User: The target is a toxin from Acidobacteriota, possibly just one domain of it. The site spans a strand near its N-terminus and neighbouring helical surfaces, and the binder is a nanobody.

Target sequence: MANSYKITEFAVSDLKEIWEYIAEFNSESASRTINELTEKFHLLANNPMLGRTEHDYIIGLRSFPYKKYVIYYFPTENGVEIYRVFHGARNIEDSFEDYFEGLKS

Starting nanobody: QVQLVESGGGLVQAGGSLRLSCAASGRGFDMLTVAWFRQAPGKEREFVAAVRWDGRTEYADSVKGRFTISRDNAKNTVFLQMNSLKPEDTAVYYCAAVYLHLEVSNEEHYEYWGQGTQVTVSS

Co-folded model of the target and the binder:
Amino acid sequence: MANSYKITEFAVSDLKEIWEYIAEFNSESASRTINELTEKFHLLANNPMLGRTEHDYIIGLRSFPYKKYVIYYFPTENGVEIYRVFHGARNIEDSFEDYFEGLKS
Amino acid sequence: QVQLVESGGGLVQAGGSLRLSCAASGRGFDMLTVAWFRQAPGKEREFVAAVRWDGRTEYADSVKGRFTISRDNAKNTVFLQMNSLKPEDTAVYYCAAVYLHLEVSNEEHYEYWGQGTQVTVSS
């Protein structure tokens, strides 16, 4: 069984925003940044407990910093699920409200 | 989530051309990597070509110089232009997609699959 990662639609949207911001200045740098983050997703899939626990925000959530970004993810049976990717200075408590609303539905 | 529909297959003489289309529905097409795989009768499915979300392409050695993959994000569609077709290109061609994966030639990483379209190249 190979460990793998899946990327939530929330994280896809986050990565698109990151790409678009950098691409205004240099599209090759934007693509390189996304590829570097994706390499970290693979690392986390093989080492799901590597990130710091973030139970205070969401039970089971972990975080892993990379450059200016923080990758938020959940360990899964076969790897990880990448939930969000934020710039490190962001107020993250308000950003997770949509997760809890999605669970109620 | 993402649904893929292939079209454009058919019968063509050796040396001819066909253009396959893969229409995607669902969200986030511009973050999808889309690939074509093919399976000939009695053979394992093999990688043909991929176009990454960032526009970079990769091709199997057997099709380099003859096939061109491209994407049109406005139409949520990926195309495979197949020129100089040979009988050994005869196969069912499958469109496959995944968000943001770096390994484009490994079919195990692809989450979404079309039903396939038949390409037959006669000599």

How do they meet?

Reply: The structures and binding outcomes here are all predictions, with no experimental measurements behind them. Numbering runs sequentially along each chain, not by an antibody scheme, and every mutation is in the nanobody. At the start, CDR1 lies against target V12 and K16, CDR2 against target W19, S31, I34 and N35, and CDR3 reaches from target Y5 and I7 across to T38 and E39. Each mutant is built on and compared with the working design, the best so far.

User: Does Y99V/L100T/L102I send binding up, down or leave it flat?

Reply: Down, in the prediction. In CDR3, Y99 originally rests on target V12, L100 on I7 and L15, and L102 on T38 and E39. The mutant cannot be placed reliably, so its contacts are unknown. Shorter or beta-branched side chains may cover this surface less well.

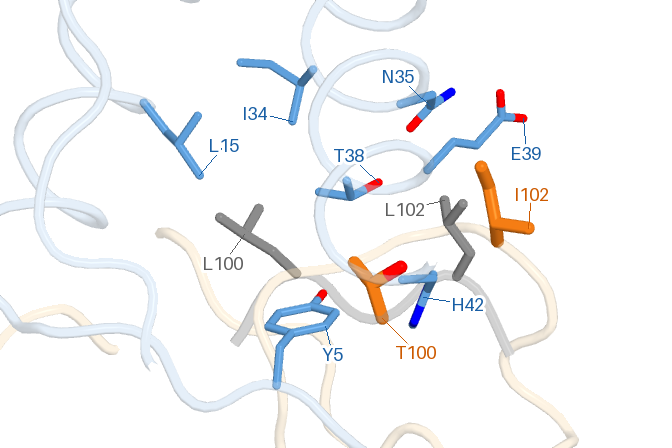
L100T and L102I near target L15, T38 and E39, with old side chains gray, new ones orange and target residues blue. The close-ups each come from a single predicted structure, whose polar contacts are dashed; the text goes by what most predictions agree on, which may be fewer bonds.

User: How does R52N/L100W/L102Y alter recognition of the target?

Reply: Predicted recognition worsens. The mutant replaces CDR2's R52, which hydrogen-bonds to target N35, and swaps both CDR3 leucines for bulky rings. Crowding is plausible, but the model offers no dependable arrangement to check.

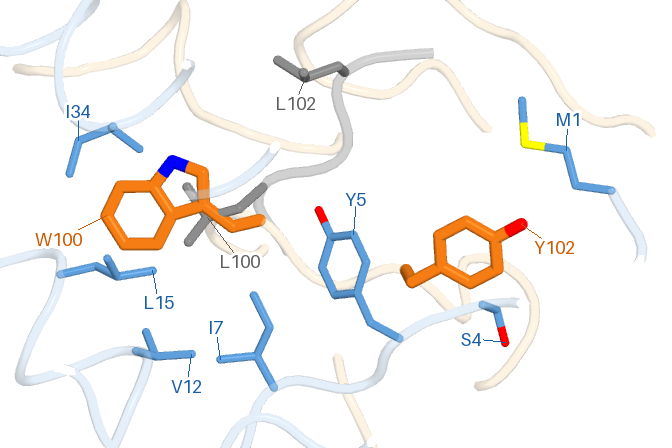
L100W and L102Y near target Y5, I7 and L15.

User: Your verdict on D30G/D54W/L102F: tighter, looser or the same?

Reply: Looser, as modelled. Glycine cannot reproduce the salt bridge from CDR1's D30 to target K16, and large rings replace D54, beside target S31, and L102. The binding position becomes uncertain, leaving the cause open.

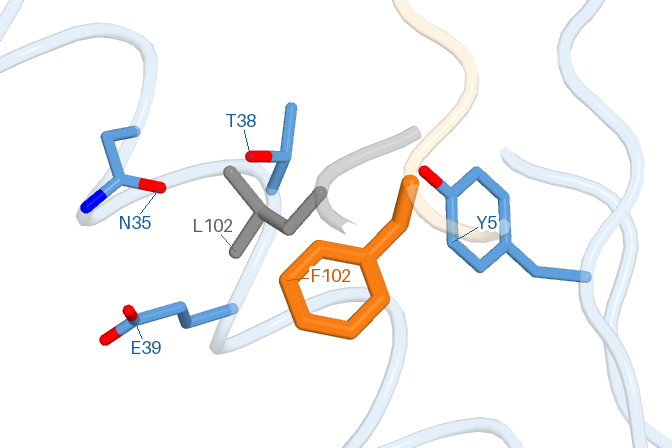
L102F near target T38 and E39.

User: Up, down or flat for G28Y/W53Y?

Reply: Predicted binding goes up sharply. G28 in CDR1 has no lasting contact, whereas Y28 lies across target V12, S13 and K16. In CDR2, Y53 keeps the tryptophan's contact with target I34, gives up W19 and S31, and hydrogen-bonds to N35, while R52 loses its own bond there. Covering more of the helix probably helps, though the mutations share the credit. Both enter the working design.

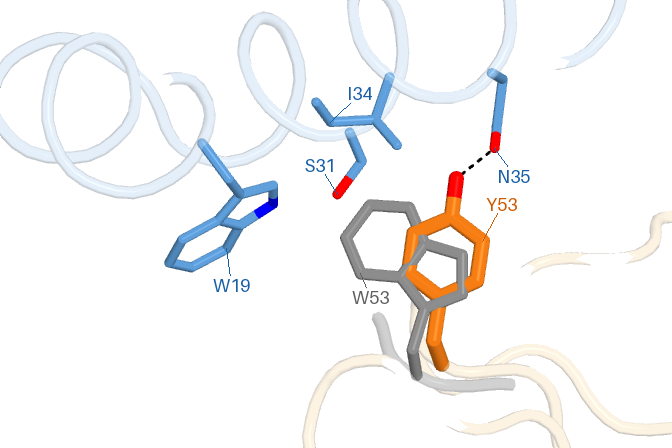
W53Y beside target W19, S31, I34 and N35.

User: What does Y28L/Y53W/H101G do to recognition?

Reply: It is predicted to improve. L28 keeps target V12 and S13 and trades K16 for E9. W53 sits against target S31 and I34, without the bond to N35. G101 only grazes target Y5, which the histidine leaned on. Elsewhere, R27 gains a backbone hydrogen bond to target K16, despite their like charges, and Y99 settles against E9, while L100 leaves I7. Glycine may let CDR3 reseat, but no mutation is isolated. All three carry forward.

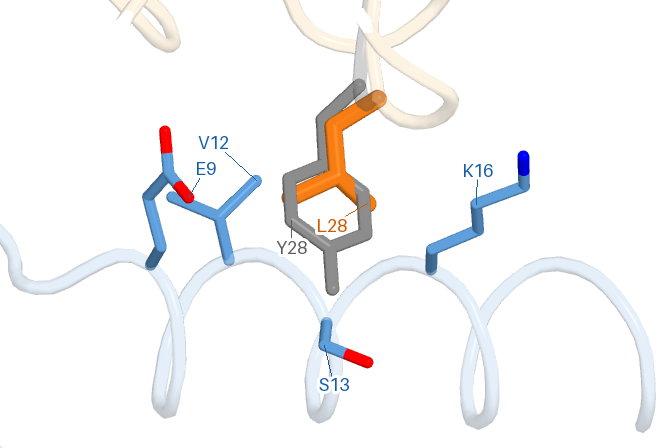
Y28L beside target E9, V12, S13 and K16.

User: Is D30E/W53P/Y99L tighter, looser or the same?

Reply: Much looser in the prediction, with no trustworthy placement. Glutamate keeps D30's charge but changes its reach toward target K16. Proline removes the ring against target S31 and I34, and leucine cannot make Y99's hydrogen bond to target E9. Any of these could matter.

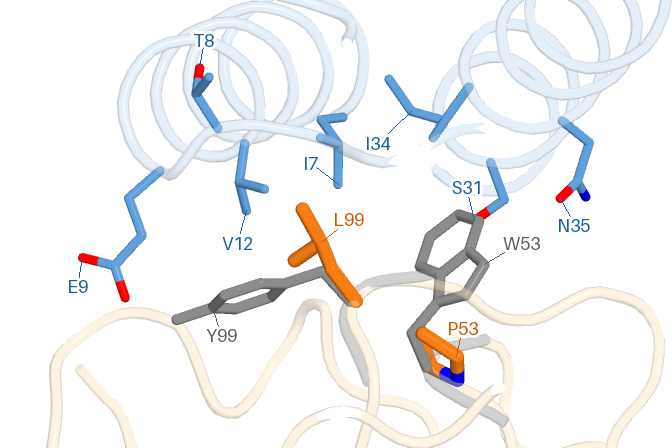
W53P and Y99L, overlaid on the earlier design's pose, near target E9, V12, S31 and I34.

User: Which way does L32N/Y99W/E103G move binding?

Reply: Far down, by the prediction, and the complex is too uncertain to read. Tryptophan may fit poorly where Y99 meets target E9 and V12. Neither L32 nor E103 has a persistent target contact, though changing them could disturb the loops.

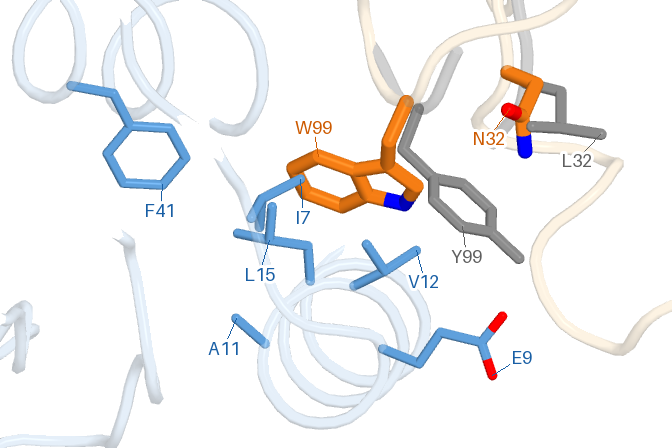
L32N and Y99W, overlaid on the earlier design's pose, near target I7, E9 and V12.

User: How does D30L/L100T affect recognition?

Reply: Modelled recognition worsens greatly. L30 loses the salt bridge and hardly reaches target K16, and R27's bond to that lysine also goes. T100 hydrogen-bonds to target Y5 and T38 but abandons the leucine's contacts with L15 and F41. The new polar bonds apparently cannot repay the lost charge pairing and hydrophobic contact.

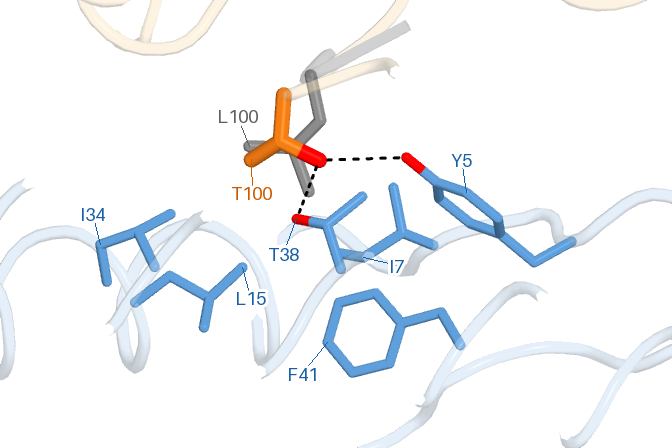
L100T among target Y5, L15, T38 and F41.

User: And the verdict on G101S/Y112P?

Reply: Looser, as computed. S101 only brushes target Y5, as glycine does, and P112 loses the tyrosine's faint contact with target E9. Y99 shifts its packing from target E9 toward I7. These small differences do not clearly explain the decline, although both mutations restrict the CDR3 backbone.

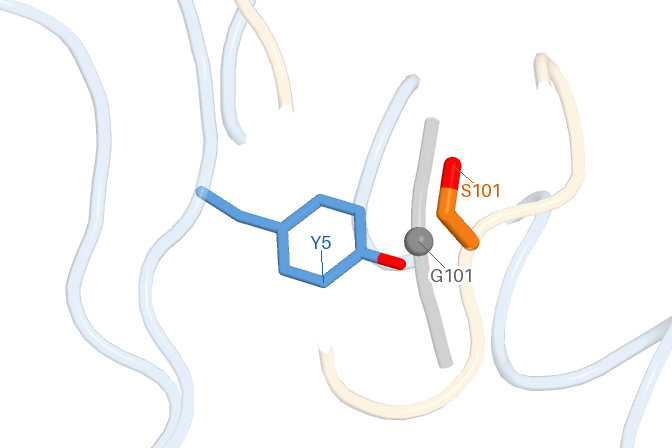
G101S beside target Y5.

User: Is binding up, down or flat with R27K/Y99R?

Reply: Predicted binding is down steeply. R99 forms a salt bridge with target E9 in place of the tyrosine's hydrogen bond, and touches I7 and V12. However, K27 loses the backbone bond to target K16, and framework Q1 loses its backbone bond to E9. An attractive new charge pair does not guarantee a better interface.

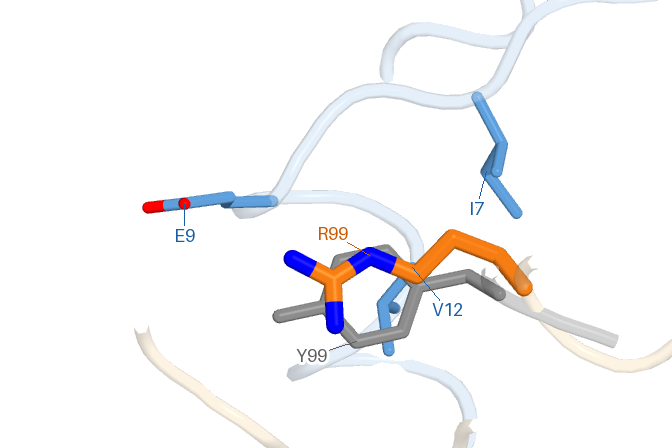
Y99R beside target I7, E9 and V12.

User: What happens to recognition with D54E/R56Y/Y99G?

Reply: It is predicted to worsen severely, and no reliable complex emerges. In the working design, D54 hydrogen-bonds to target N35 and R56 just skims it. Glycine at 99 removes the whole ring from target E9 and V12, a plausible cause, though the CDR2 mutations may contribute.

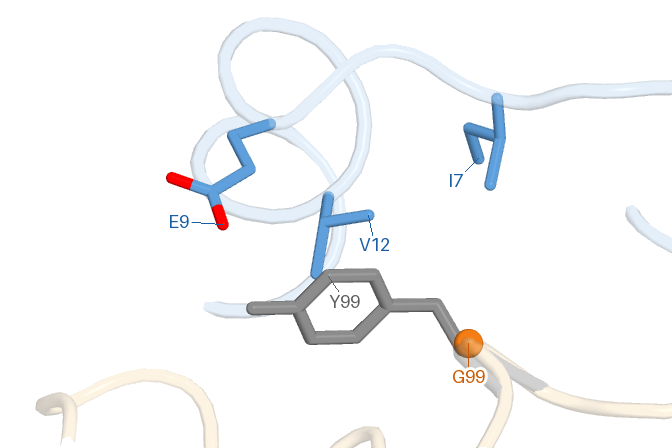
Y99G, overlaid on the earlier design's pose, near target I7, E9 and V12.

User: Tighter, looser or the same for R56K/G101A/L102G?

Reply: About the same in the prediction, so the working design stays. K56 drifts from target N35, A101 remains marginal at target Y5, and G102 gives up the leucine's contact with target H42. D54's bond to N35 disappears too, suggesting that these contacts are dispensable here.

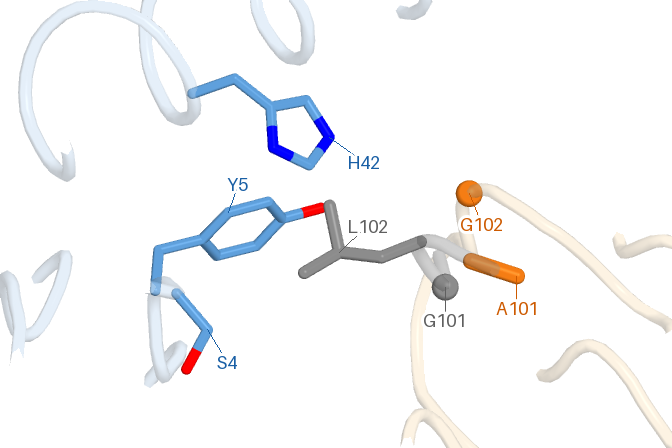
G101A and L102G near target S4, Y5 and H42.

User: Where does D30I/Y99A take binding?

Reply: A long way down, as modelled. I30 still lies against target K16 but cannot pair with its charge, and R27's bond there is lost. A99 retains target V12 but not E9. Nonpolar contact alone seems a poor substitute for what the aspartate and tyrosine supply together.

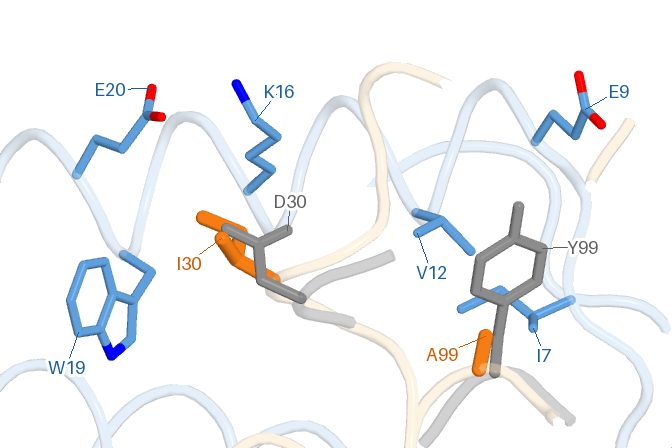
D30I and Y99A near target E9, V12 and K16.

User: How does R27Q/L28H change recognition?

Reply: Predicted recognition becomes much worse. Q27 loses the backbone bond to target K16 and scarcely meets E9. H28 keeps target V12 and S13 but loses E9. The bonds from Q1 to target E9 and D54 to target N35 also vanish, so the effect appears to spread beyond CDR1.

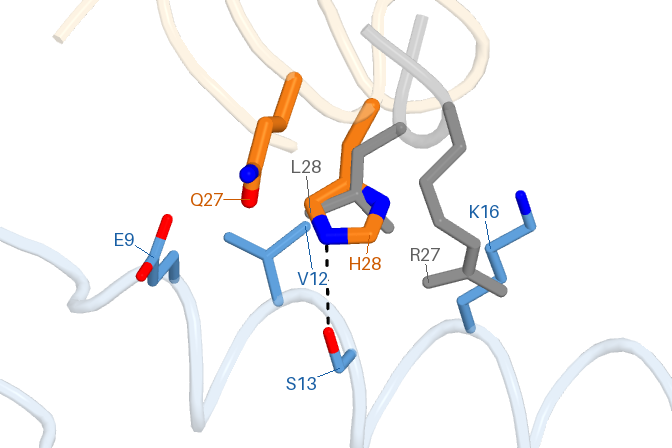
R27Q and L28H near target E9, V12, S13 and K16.

User: What is the verdict on L28F/D54I?

Reply: Roughly the same predicted binding, and neither mutation is kept. F28 preserves the leucine's contacts and adds target K16, while I54 gives up the bond to target N35. Y99 gains a backbone bond to target Y5, but R27 loses its bond to K16. Gains and losses may cancel, and position 28 seems to accept different large hydrophobic side chains.

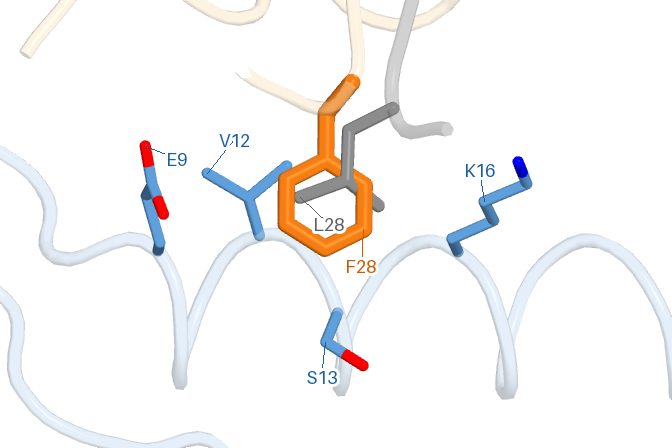
L28F beside target E9, V12, S13 and K16.

User: Up, down or flat with R27H/M31I?

Reply: Heavily down in the prediction, with no credible placement. The nanobody's M31 normally nestles among target V12, L15 and K16, where a shorter, branched isoleucine might fit badly. R27, bonded to K16, changes too, so neither can be singled out.

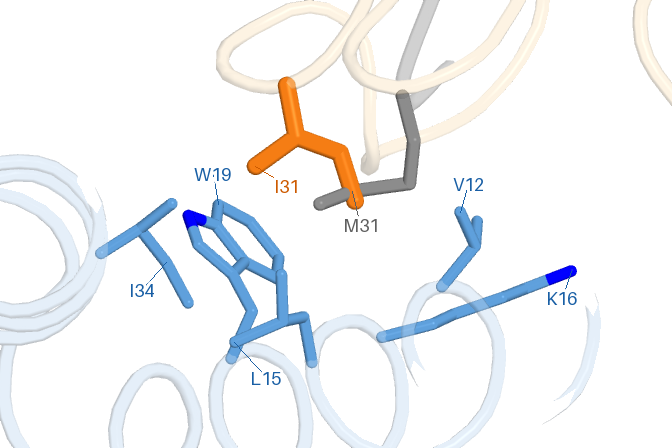
M31I among target V12, L15 and K16.

User: What does T33D/W53Y/L102M mean for recognition?

Reply: Modelled recognition improves. Y53 keeps the contact with target I34, adds N35, and hydrogen-bonds to both N35 and the S31 backbone. M102 extends from target H42 to S4 and Y5. L100 gains a backbone bond to target Y5 and contacts with I7 and I34, although Y99 loses its bond to E9. Like the threonine, D33 makes no stable target contact. Tyrosine's hydroxyl and methionine's flexible reach plausibly help, but their shares are unknown. All three join the working design.

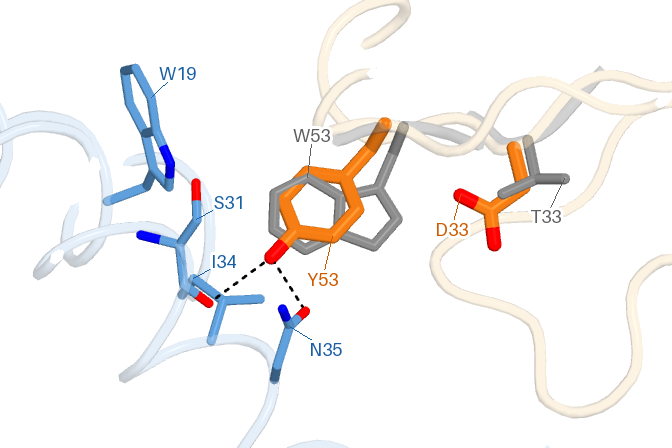
T33D and W53Y near target W19, S31, I34 and N35.

User: Is D30G/Y99F/L100F tighter, looser or the same?

Reply: Far looser, as predicted. G30 loses target K16 entirely, while F99 still rests on V12. F100 keeps target I7, I34 and T38 and adds L15, but loses the backbone bond to Y5. Q1's bond to target E9 also goes. With hydrophobic coverage largely preserved, the missing salt bridge and hydrogen bonds are the likelier explanation.

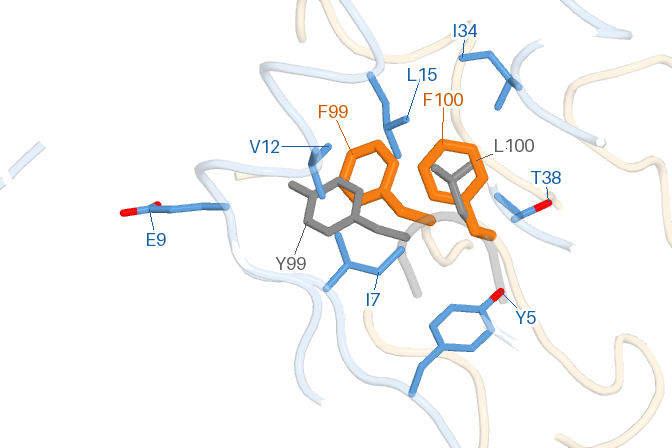
Y99F and L100F near target Y5, I7, V12, L15 and I34.

User: Which way does binding go with L28S/Y53G?

Reply: Strongly down, in the prediction, and the model cannot settle on a complex. Serine offers little to replace L28 against target E9, V12 and S13, and glycine removes Y53's ring and hydroxyl from around target S31, I34 and N35. Both sides of the interface probably lose support.

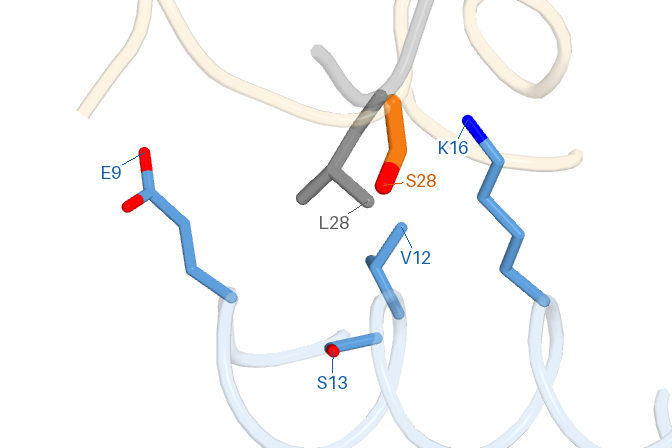
L28S beside target E9, V12, S13 and K16.

User: Which design comes out best overall?

Reply: The one carrying G28L/T33D/W53Y/H101G/L102M relative to the start. Its predicted binding is far better than the starting nanobody's, and its interface is modelled with confidence.

Final sequence: QVQLVESGGGLVQAGGSLRLSCAASGRLFDMLDVAWFRQAPGKEREFVAAVRYDGRTEYADSVKGRFTISRDNAKNTVFLQMNSLKPEDTAVYYCAAVYLGMEVSNEEHYEYWGQGTQVTVSS

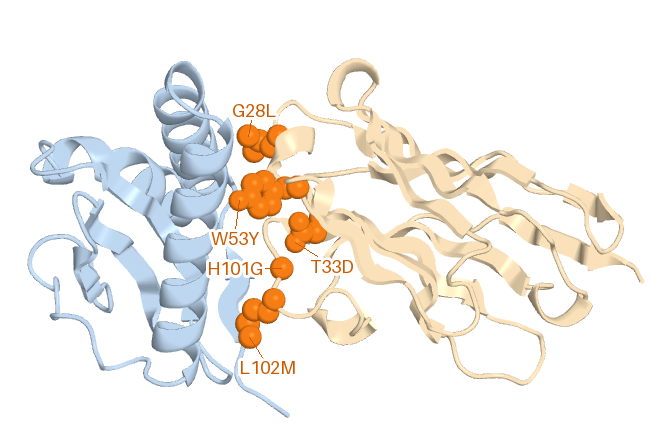
The whole final complex, with the target pale blue, the nanobody pale orange and side chains that differ from the start as orange spheres.

User: So what does this target want from a binder?

Reply: The predictions favor hydrophobic coverage supported by well-placed polar contacts, although every mutant combines changes, so each preference is an inference.

In CDR1, they favor a large hydrophobic side chain at 28, whether leucine, phenylalanine or tyrosine, over target V12 and S13. They favor aspartate at 30 to pair with target K16, methionine at 31 against V12, L15 and K16, and keeping arginine at 27. In CDR2, position 53 suits an aromatic ring against target I34, with the best design using tyrosine to bond to N35 and the S31 backbone.

In CDR3, they favor tyrosine at 99 over target V12 and leucine at 100 against I7, I34 and T38, with a backbone bond to Y5. Glycine or alanine is tolerated at 101. Methionine at 102 reaches target S4, Y5 and H42, but that position, like 54 and 56, can lose its contacts with little predicted cost.

The changes to avoid are replacing R27, D30, Y99 or L100, even with similar residues, putting serine or histidine at 28, and stripping the ring from 53. Every mutant containing one of them is predicted to bind less well.